Q: What is the target, and where does the binder sit on it?

A: It is an ArsR family transcriptional regulator from Lachnospiraceae. The binder, an antibody Fv, covers a patch of helices and loops with a short stretch of strand. Every structure and binding outcome here comes from prediction, not measurement.

Q: Here is the target sequence: MDGFCNSADNASIRGYILRSLVKGYHFSLPVKTLSNKLISCGLVSSPDISGQLYYLEQYGLVQFSGGSDAFSALGNDAVIRLTASGIQFIERGGDPEMGIDL

And here is the starting antibody: VH: EVQLVQSGAEVKKPGASVKVSCKASGYTFSDYRIHWVRQAPGQGLEWIGGIRPSDGNAKYRQKFQGRVTMTADTSTSTVYMELSSLRSEDTAVYYCARVGYDYSRGRGPMGFGVWGQGTLVTVSS VL: DVQVTQSPSSLSASVGDRVTITCRSSQSILLSDGITFLSWYLHKPGKAPQLLIYEVSNRFSGVPDRFSGSGSGTDFTLTISSLQPEDFATYYCMQVYNGVPTFGQGTKVEIK

The two are predicted to dock like this:
Amino acid sequence: MDGFCNSADNASIRGYILRSLVKGYHFSLPVKTLSNKLISCGLVSSPDISGQLYYLEQYGLVQFSGGSDAFSALGNDAVIRLTASGIQFIERGGDPEMGIDL
Amino acid sequence: EVQLVQSGAEVKKPGASVKVSCKASGYTFSDYRIHWVRQAPGQGLEWIGGIRPSDGNAKYRQKFQGRVTMTADTSTSTVYMELSSLRSEDTAVYYCARVGYDYSRGRGPMGFGVWGQGTLVTVSS
Amino acid sequence: DVQVTQSPSSLSASVGDRVTITCRSSQSILLSDGITFLSWYLHKPGKAPQLLIYEVSNRFSGVPDRFSGSGSGTDFTLTISSLQPEDFATYYCMQVYNGVPTFGQGTKVEIK
Repeated sequence: MDGFCNSADNASIRGYILRSLVKGYHFSLPVKTLSNKLISCGLVSSPDISGQLYYLEQYGLVQFSGGSDAFSALGNDAVIRLTASGIQFIERGGDPEMGIDL
Repeated sequence: EVQLVQSGAEVKKPGASVKVSCKASGYTFSDYRIHWVRQAPGQGLEWIGGIRPSDGNAKYRQKFQGRVTMTADTSTSTVYMELSSLRSEDTAVYYCARVGYDYSRGRGPMGFGVWGQGTLVTVSS
Repeated sequence: DVQVTQSPSSLSASVGDRVTITCRSSQSILLSDGITFLSWYLHKPGKAPQLLIYEVSNRFSGVPDRFSGSGSGTDFTLTISSLQPEDFATYYCMQVYNGVPTFGQGTKVEIK
């Protein structure tokens, strides 16, 4: 599961984002780095992943540095980080019906 | 279960300020934005703004910029919305809200599925 | 800012009627990653709003099958296939574009 590029559907993209953050320094990555990883895997065709980030943020799984939000993060060169809820979600093996394919 | 419980009704004079509280329970408070929505008599629903408690990041509808302040106290799991320079048109029921969980699809909806009970704020001379 | 306009502002209907409410945005609300954040709410006096539909067409947990949503781009529809007595309420669409939620002005569904 980790690191493979299979699907362009939203659940797969969200799962890839969370798995990428688990491997980042202190469960974080620059948003630019994350969007580049998604592009190079062929999961997205544009660096603008704000809809996916908004989904994850609204469910409390991720947050952004410097007071950024999902729509400002890329332009602000923000860092995205797993929250306590995000870590717990991943540690429980996720919820396969949460719209996130871990 | 996830609950949002708001402070009681307020009566204020024009020019005053009001501070409405929303106490959250049943989830990791600091990780979710809390949004505020109001409905004035005879009017529709109107989003005011939202705050993330962990860092105090807040976003406000332009119409309210400069008059509204949202804060969070993580030690009490409570969000506050303060509206200043009150006018009669600010008379409304104020709701706090959060995203819900869709058990039938096993995923988080991009919509407000959890609401406080509402707080009536009356601005009268 | 993206504006959303509902149509009609009000309607009268009988139990069993099919009801259709439209929501039109001032510009496409399709995000660059292909996601559309449009939701529908039911609101009765003295109660908090209730989420019915999210992401255009997904019924929220516990919402009856008679409610359905459709649309894309700028034009979205809520349909109630067979109106029930508990469905007399005001209905709102809400969109999120660039992180800013905006409600439509509401559609009041009244008993005929």

How are the residues named?

A: Antibody residues carry HC for heavy chain or LC for light chain, and unprefixed residues are the target's. Numbering is sequential along each chain, not by an antibody scheme. Each round is compared with the reference, the best design so far.

Q: Round 1 is HC G100→F in CDR-H3, where the glycine backbone hydrogen-bonds to Y59. Is predicted binding diminished?

A: Yes, greatly. The variant cannot be placed on the target with confidence, so its contacts are unknown. A ring may not fit here, or the loop may need glycine's backbone freedom.

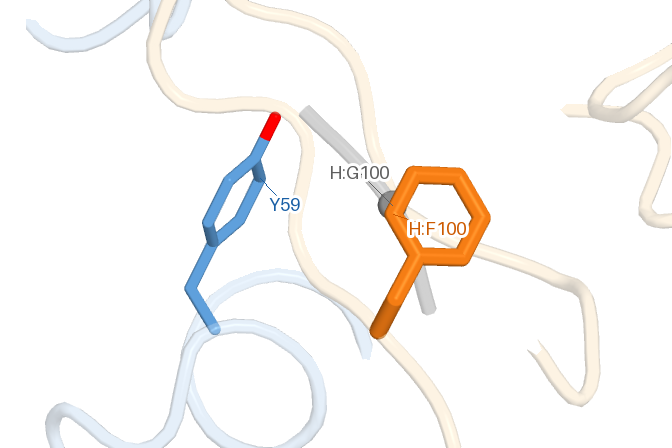
HC G100→F beside Y59, with the old residue gray, the new one orange and target residues blue. The close-ups each come from a single predicted structure, whose polar contacts are dashed; the text follows the consensus of the predictions, so the two can differ.

Q: Round 2 is HC R33→S in CDR-H1, where the arginine forms a salt bridge with E57. Weaker or stronger?

A: Neither, by prediction, so the reference stays. Serine only grazes Q58, and HC D31 stops resting against T83. The salt bridge seems dispensable, perhaps because HC R52 also pairs with E57.

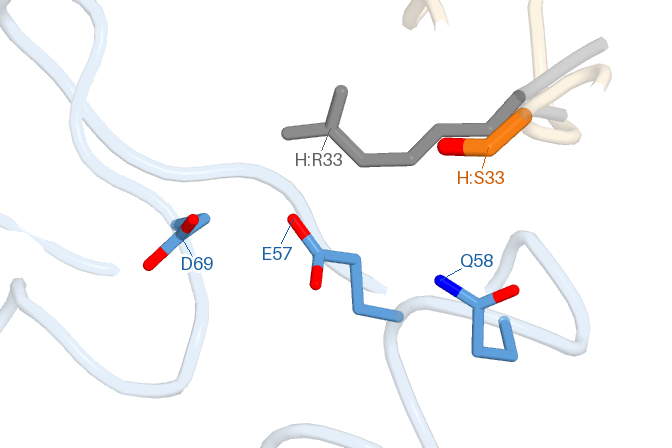
HC R33→S with E57, Q58 and D69.

Q: Round 3 is HC D31→F in CDR-H1. The aspartate lies against G60, T83 and S85, hydrogen-bonding to the latter two. Is the variant a stronger or weaker binder than the reference?

A: Weaker, as modelled. Phenylalanine meets Q88, F89 and M98 instead, while HC R52 loses its packing with Q63 and HC G106 its backbone bond to M98. The new packing apparently cannot replace the polar anchoring.

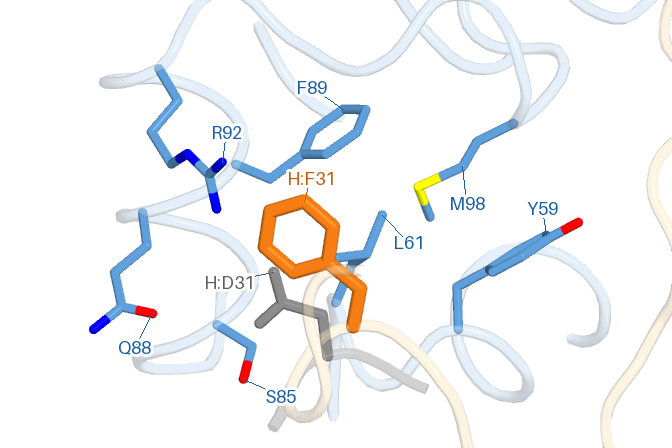
HC D31→F near S85, Q88, F89 and M98, with the old binder laid onto the new pose.

Q: Round 4 returns to the glycine whose backbone bonds to Y59. What's the likely effect of HC G100→D?

A: A large predicted loss in binding, again with no reliable placement. Since an aromatic and a small acid both fare badly, the position probably needs glycine's size or flexibility.

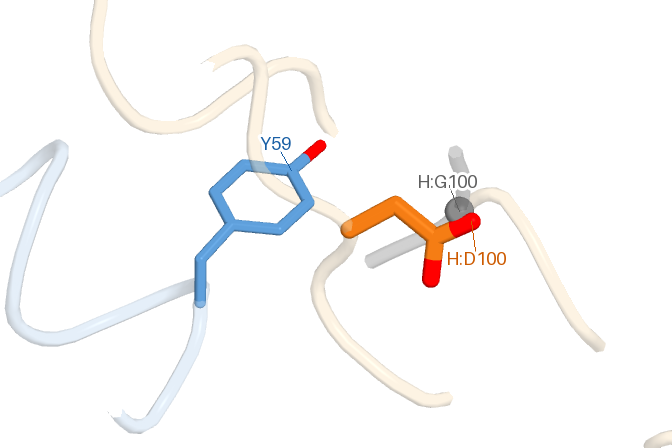
HC G100→D beside Y59, with the variant laid onto the reference's pose.

Q: Round 5 is HC R105→S in CDR-H3, where the arginine just brushes E97. Suppose I claim that variant and reference bind about equally. True or false?

A: True in the prediction, so arginine stays. Serine also brushes E97, and LC S32 loses its packing against D48. This CDR-H3 side chain seems to contribute little.

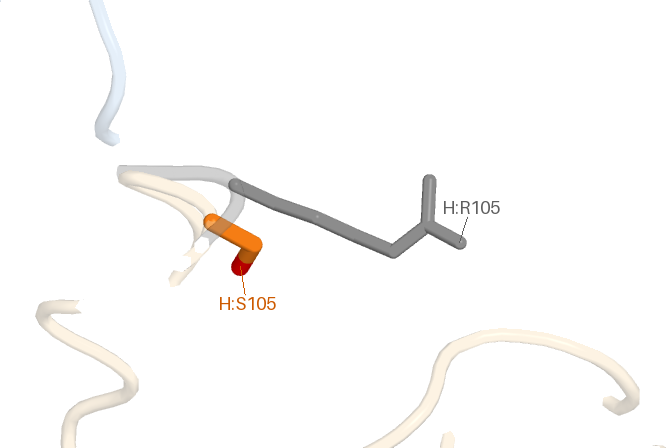
HC R105→S, with no target residue close enough to be drawn.

Q: Round 6 is HC G106→Q, at a CDR-H3 glycine bonded backbone to backbone with M98. True or false: binding changes very little.

A: True, as computed, and the edit is not kept. The bond gives way to glancing contacts from P96 through G99, which suggests it is not essential.

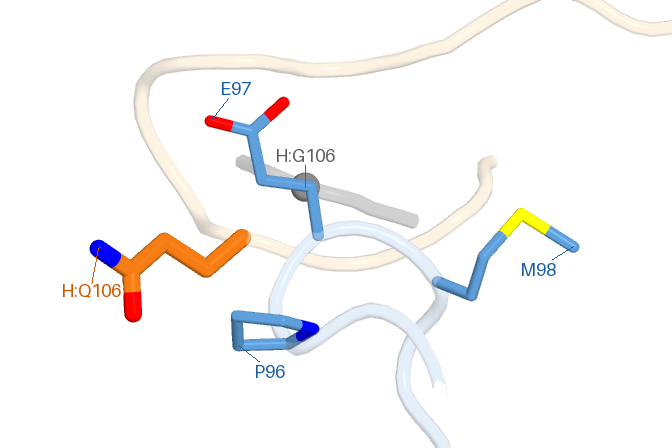
HC G106→Q with P96, E97 and M98.

Q: Round 7 is LC D33→V in CDR-L1, where the aspartate hydrogen-bonds to the backbone of G51 and Q52. Is binding diminished?

A: Yes, predicted binding falls. Valine touches the same residues, but its side chain cannot hydrogen-bond, and LC S32 loses a bond and packing with D48. That stretch of target backbone probably prefers a hydrogen-bond acceptor.

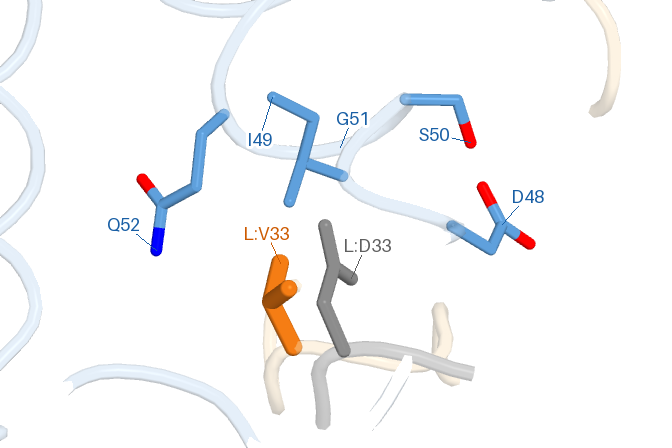
LC D33→V with D48, G51 and Q52.

Q: Round 8 is HC D55→L in CDR-H2, where the aspartate scarcely reaches G67. Weaker or stronger?

A: Neither is predicted, so the reference holds. Leucine settles against Q63, and HC R52 gains a bond to the V62 backbone. However, Q63 loses its packing with HC R52 and its bond with HC S54, and HC N57 loses its bond to G67. Gains and losses may cancel.

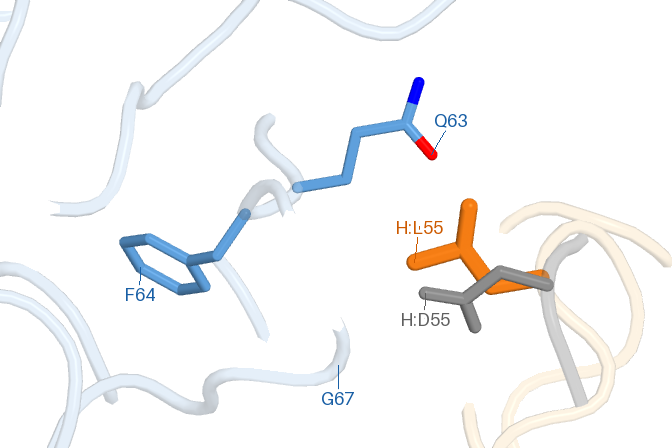
HC D55→L with Q63, F64 and G67.

Q: Round 9 is HC S54→T in CDR-H2, where the serine hydrogen-bonds to Q63. Is this a stronger or weaker binder than the reference?

A: Neither; it is modelled about on par and not adopted. Threonine keeps the bond, although LC S32 loses its packing with D48. Either hydroxyl seems to serve.

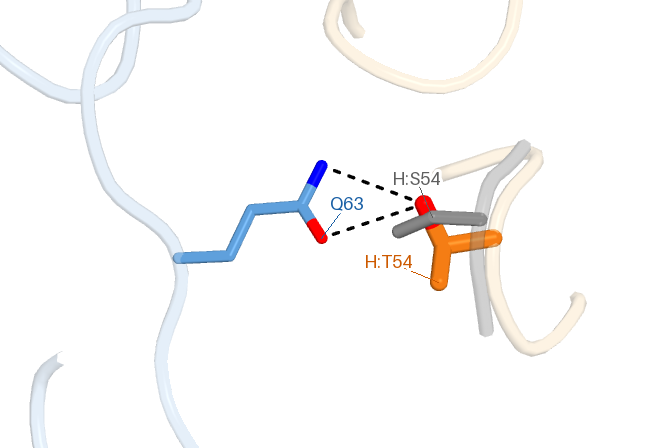
HC S54→T beside Q63.

Q: Round 10 is HC P109→A in CDR-H3. The proline leans on Y59 and hydrogen-bonds to it through the backbone. What's the likely effect?

A: A predicted gain in binding, making this the new reference. Alanine keeps the bond without the packing. Elsewhere, HC R52 bonds to the F64 backbone and HC R107 comes against E97. Removing the rigid ring may let the loop settle more comfortably.

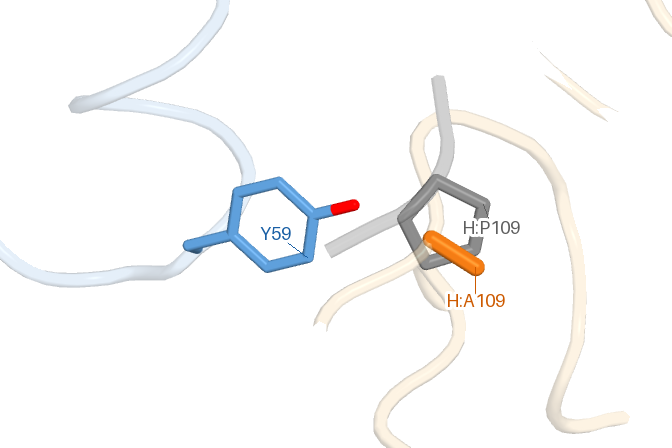
HC P109→A beside Y59.

Q: Round 11 is HC D55→N, at the CDR-H2 aspartate that now grazes F64. I claim that variant and reference bind about equally. True or false?

A: False; the variant is predicted to bind better and becomes the reference. Asparagine hydrogen-bonds to Q63, HC R52 trades its F64 bond for more contact with E57, and HC Y101 bonds to the E97 backbone. HC S30 loses its bond to Q63, and HC Y32 its packing with G60. Since leucine made little difference earlier, the amide's ability to donate a hydrogen bond may matter more than removing the charge.

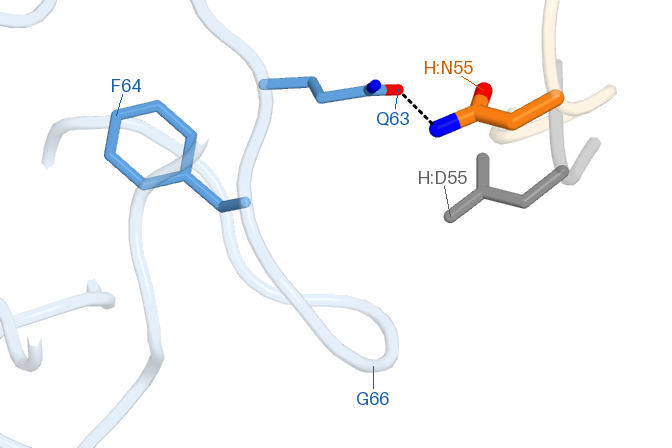
HC D55→N with Q63, F64 and G66.

Q: Round 12 is HC A109→L, at the CDR-H3 alanine whose backbone bonds to Y59. True or false: binding changes very little.

A: False; predicted binding deteriorates sharply. The backbone bond survives, LC S32 gains bonds to D48 and LC I35 meets Q52, while LC V96 leaves F71. These contacts do not explain so large a drop, though leucine may crowd the loop.

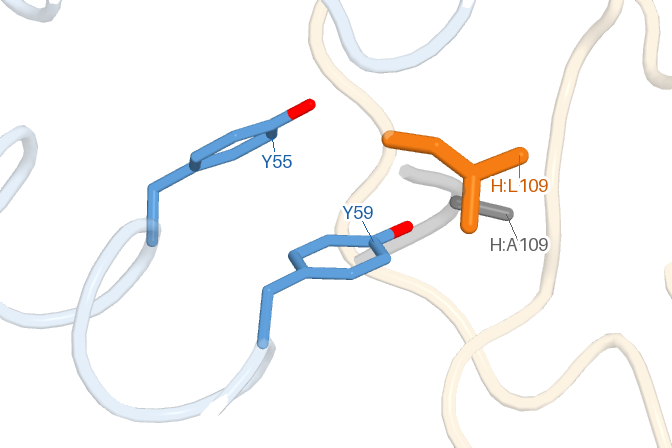
HC A109→L with Y55 and Y59.

Q: Round 13 is HC Y32→I in CDR-H1, where the tyrosine rests against Y59. Is binding diminished?

A: No, it is predicted to be enhanced, and this becomes the reference. Isoleucine rests against Y59 too, and other contacts are unchanged, so they leave the gain unexplained. A smaller, branched hydrophobic side chain may simply fit better.

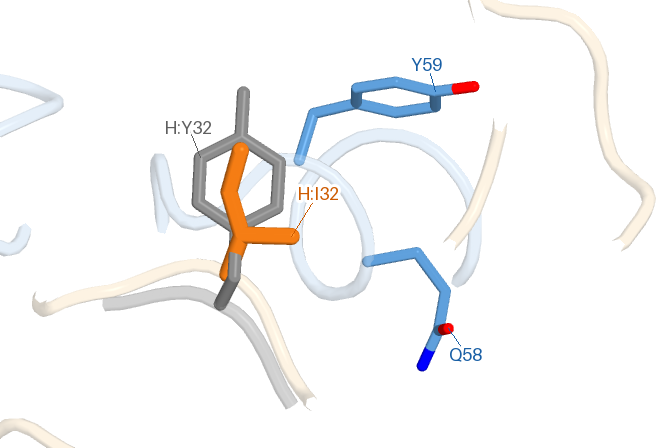
HC Y32→I with Q58 and Y59.

Q: Round 14 is HC K59→H in CDR-H2, where the lysine forms a salt bridge with D69. Weaker or stronger?

A: Neither, as computed, so lysine stays. Histidine lies against D69 and hydrogen-bonds to the G67 backbone, which may make up for the lost bridge.

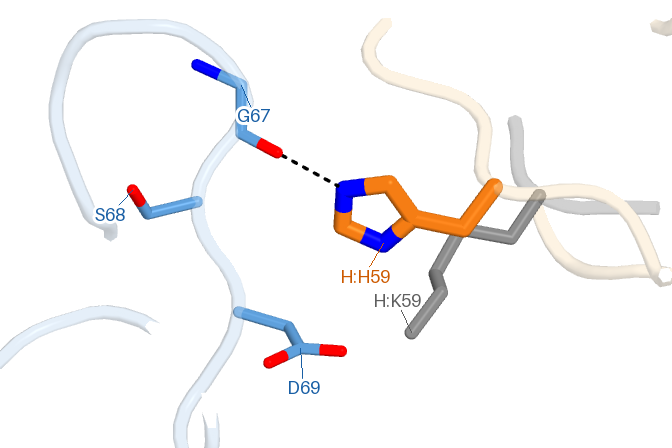
HC K59→H with G67, S68 and D69.

Q: Round 15 is LC L31→D in CDR-L1, where the leucine sits against F71. Is the variant stronger or weaker than the reference?

A: Weaker, by prediction. Aspartate only skims S50, G51 and F71, though LC S32 gains a bond to the D48 backbone. Replacing hydrophobic contact with a charge beside that ring is the likely cost.

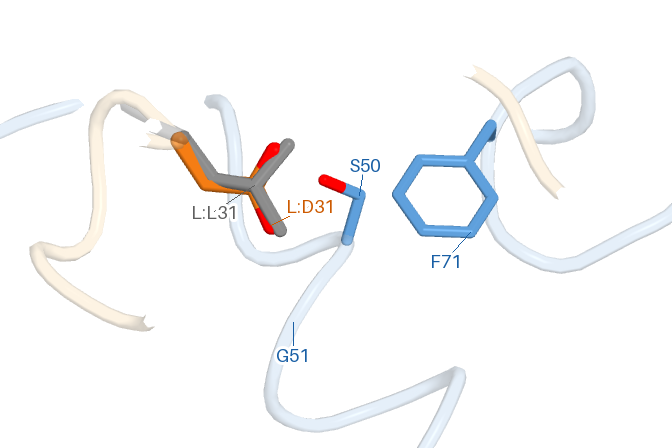
LC L31→D with S50, G51 and F71.

Q: Round 16 revisits the alanine bonded through its backbone to Y59. What's the likely effect of HC A109→F?

A: A large loss in predicted binding. The bond disappears and phenylalanine only brushes Y55 and Y59, although LC S32 again bonds to the D48 backbone. Together with the leucine result, this suggests there is little room for bulk.

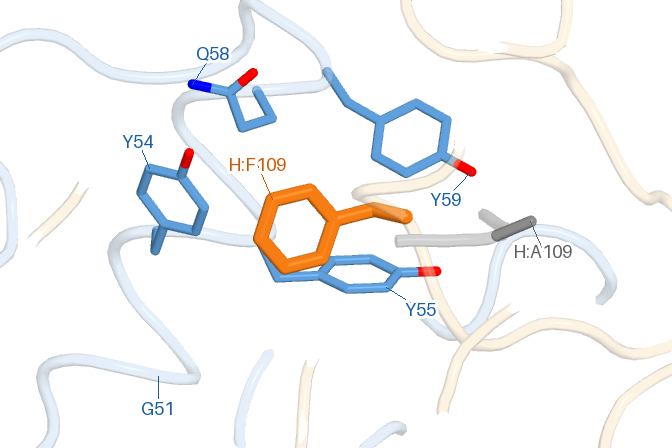
HC A109→F with Y54, Y55, Q58 and Y59.

Q: Which design comes out best overall?

A: The one carrying HC P109→A, HC D55→N and HC Y32→I, which is predicted to bind far better than the start and has a confidently modelled interface. Its sequence is: VH: EVQLVQSGAEVKKPGASVKVSCKASGYTFSDIRIHWVRQAPGQGLEWIGGIRPSNGNAKYRQKFQGRVTMTADTSTSTVYMELSSLRSEDTAVYYCARVGYDYSRGRGAMGFGVWGQGTLVTVSS VL: DVQVTQSPSSLSASVGDRVTITCRSSQSILLSDGITFLSWYLHKPGKAPQLLIYEVSNRFSGVPDRFSGSGSGTDFTLTISSLQPEDFATYYCMQVYNGVPTFGQGTKVEIK

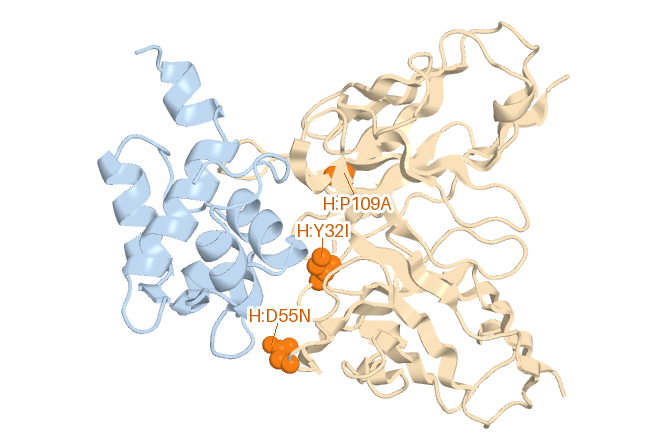
The final complex, with the target pale blue, the binder pale orange and side chains that differ from the start as orange spheres.

Q: What does this target want from a binder?

A: The predictions favor a compact CDR-H3 around Y59, with glycine at HC 100 and alanine at HC 109 both bonding through the backbone. HC V99 and HC M110 supply hydrophobic contact there, though no round tests them. Isoleucine at HC 32 also suits Y59.

Around that center, they favor aspartate at HC 31 to bond with S85, aspartate at LC 33 for the G51 and Q52 backbone, and a hydrophobic side chain at LC 31 against F71. Asparagine is preferred at HC 55, although its bond to Q63 is not evident in the final model. The salt bridges from HC R33 and HC K59 each appear replaceable.

They argue against adding a side chain at HC 100, placing bulk at HC 109, making either anchoring aspartate hydrophobic, or putting an acid beside F71.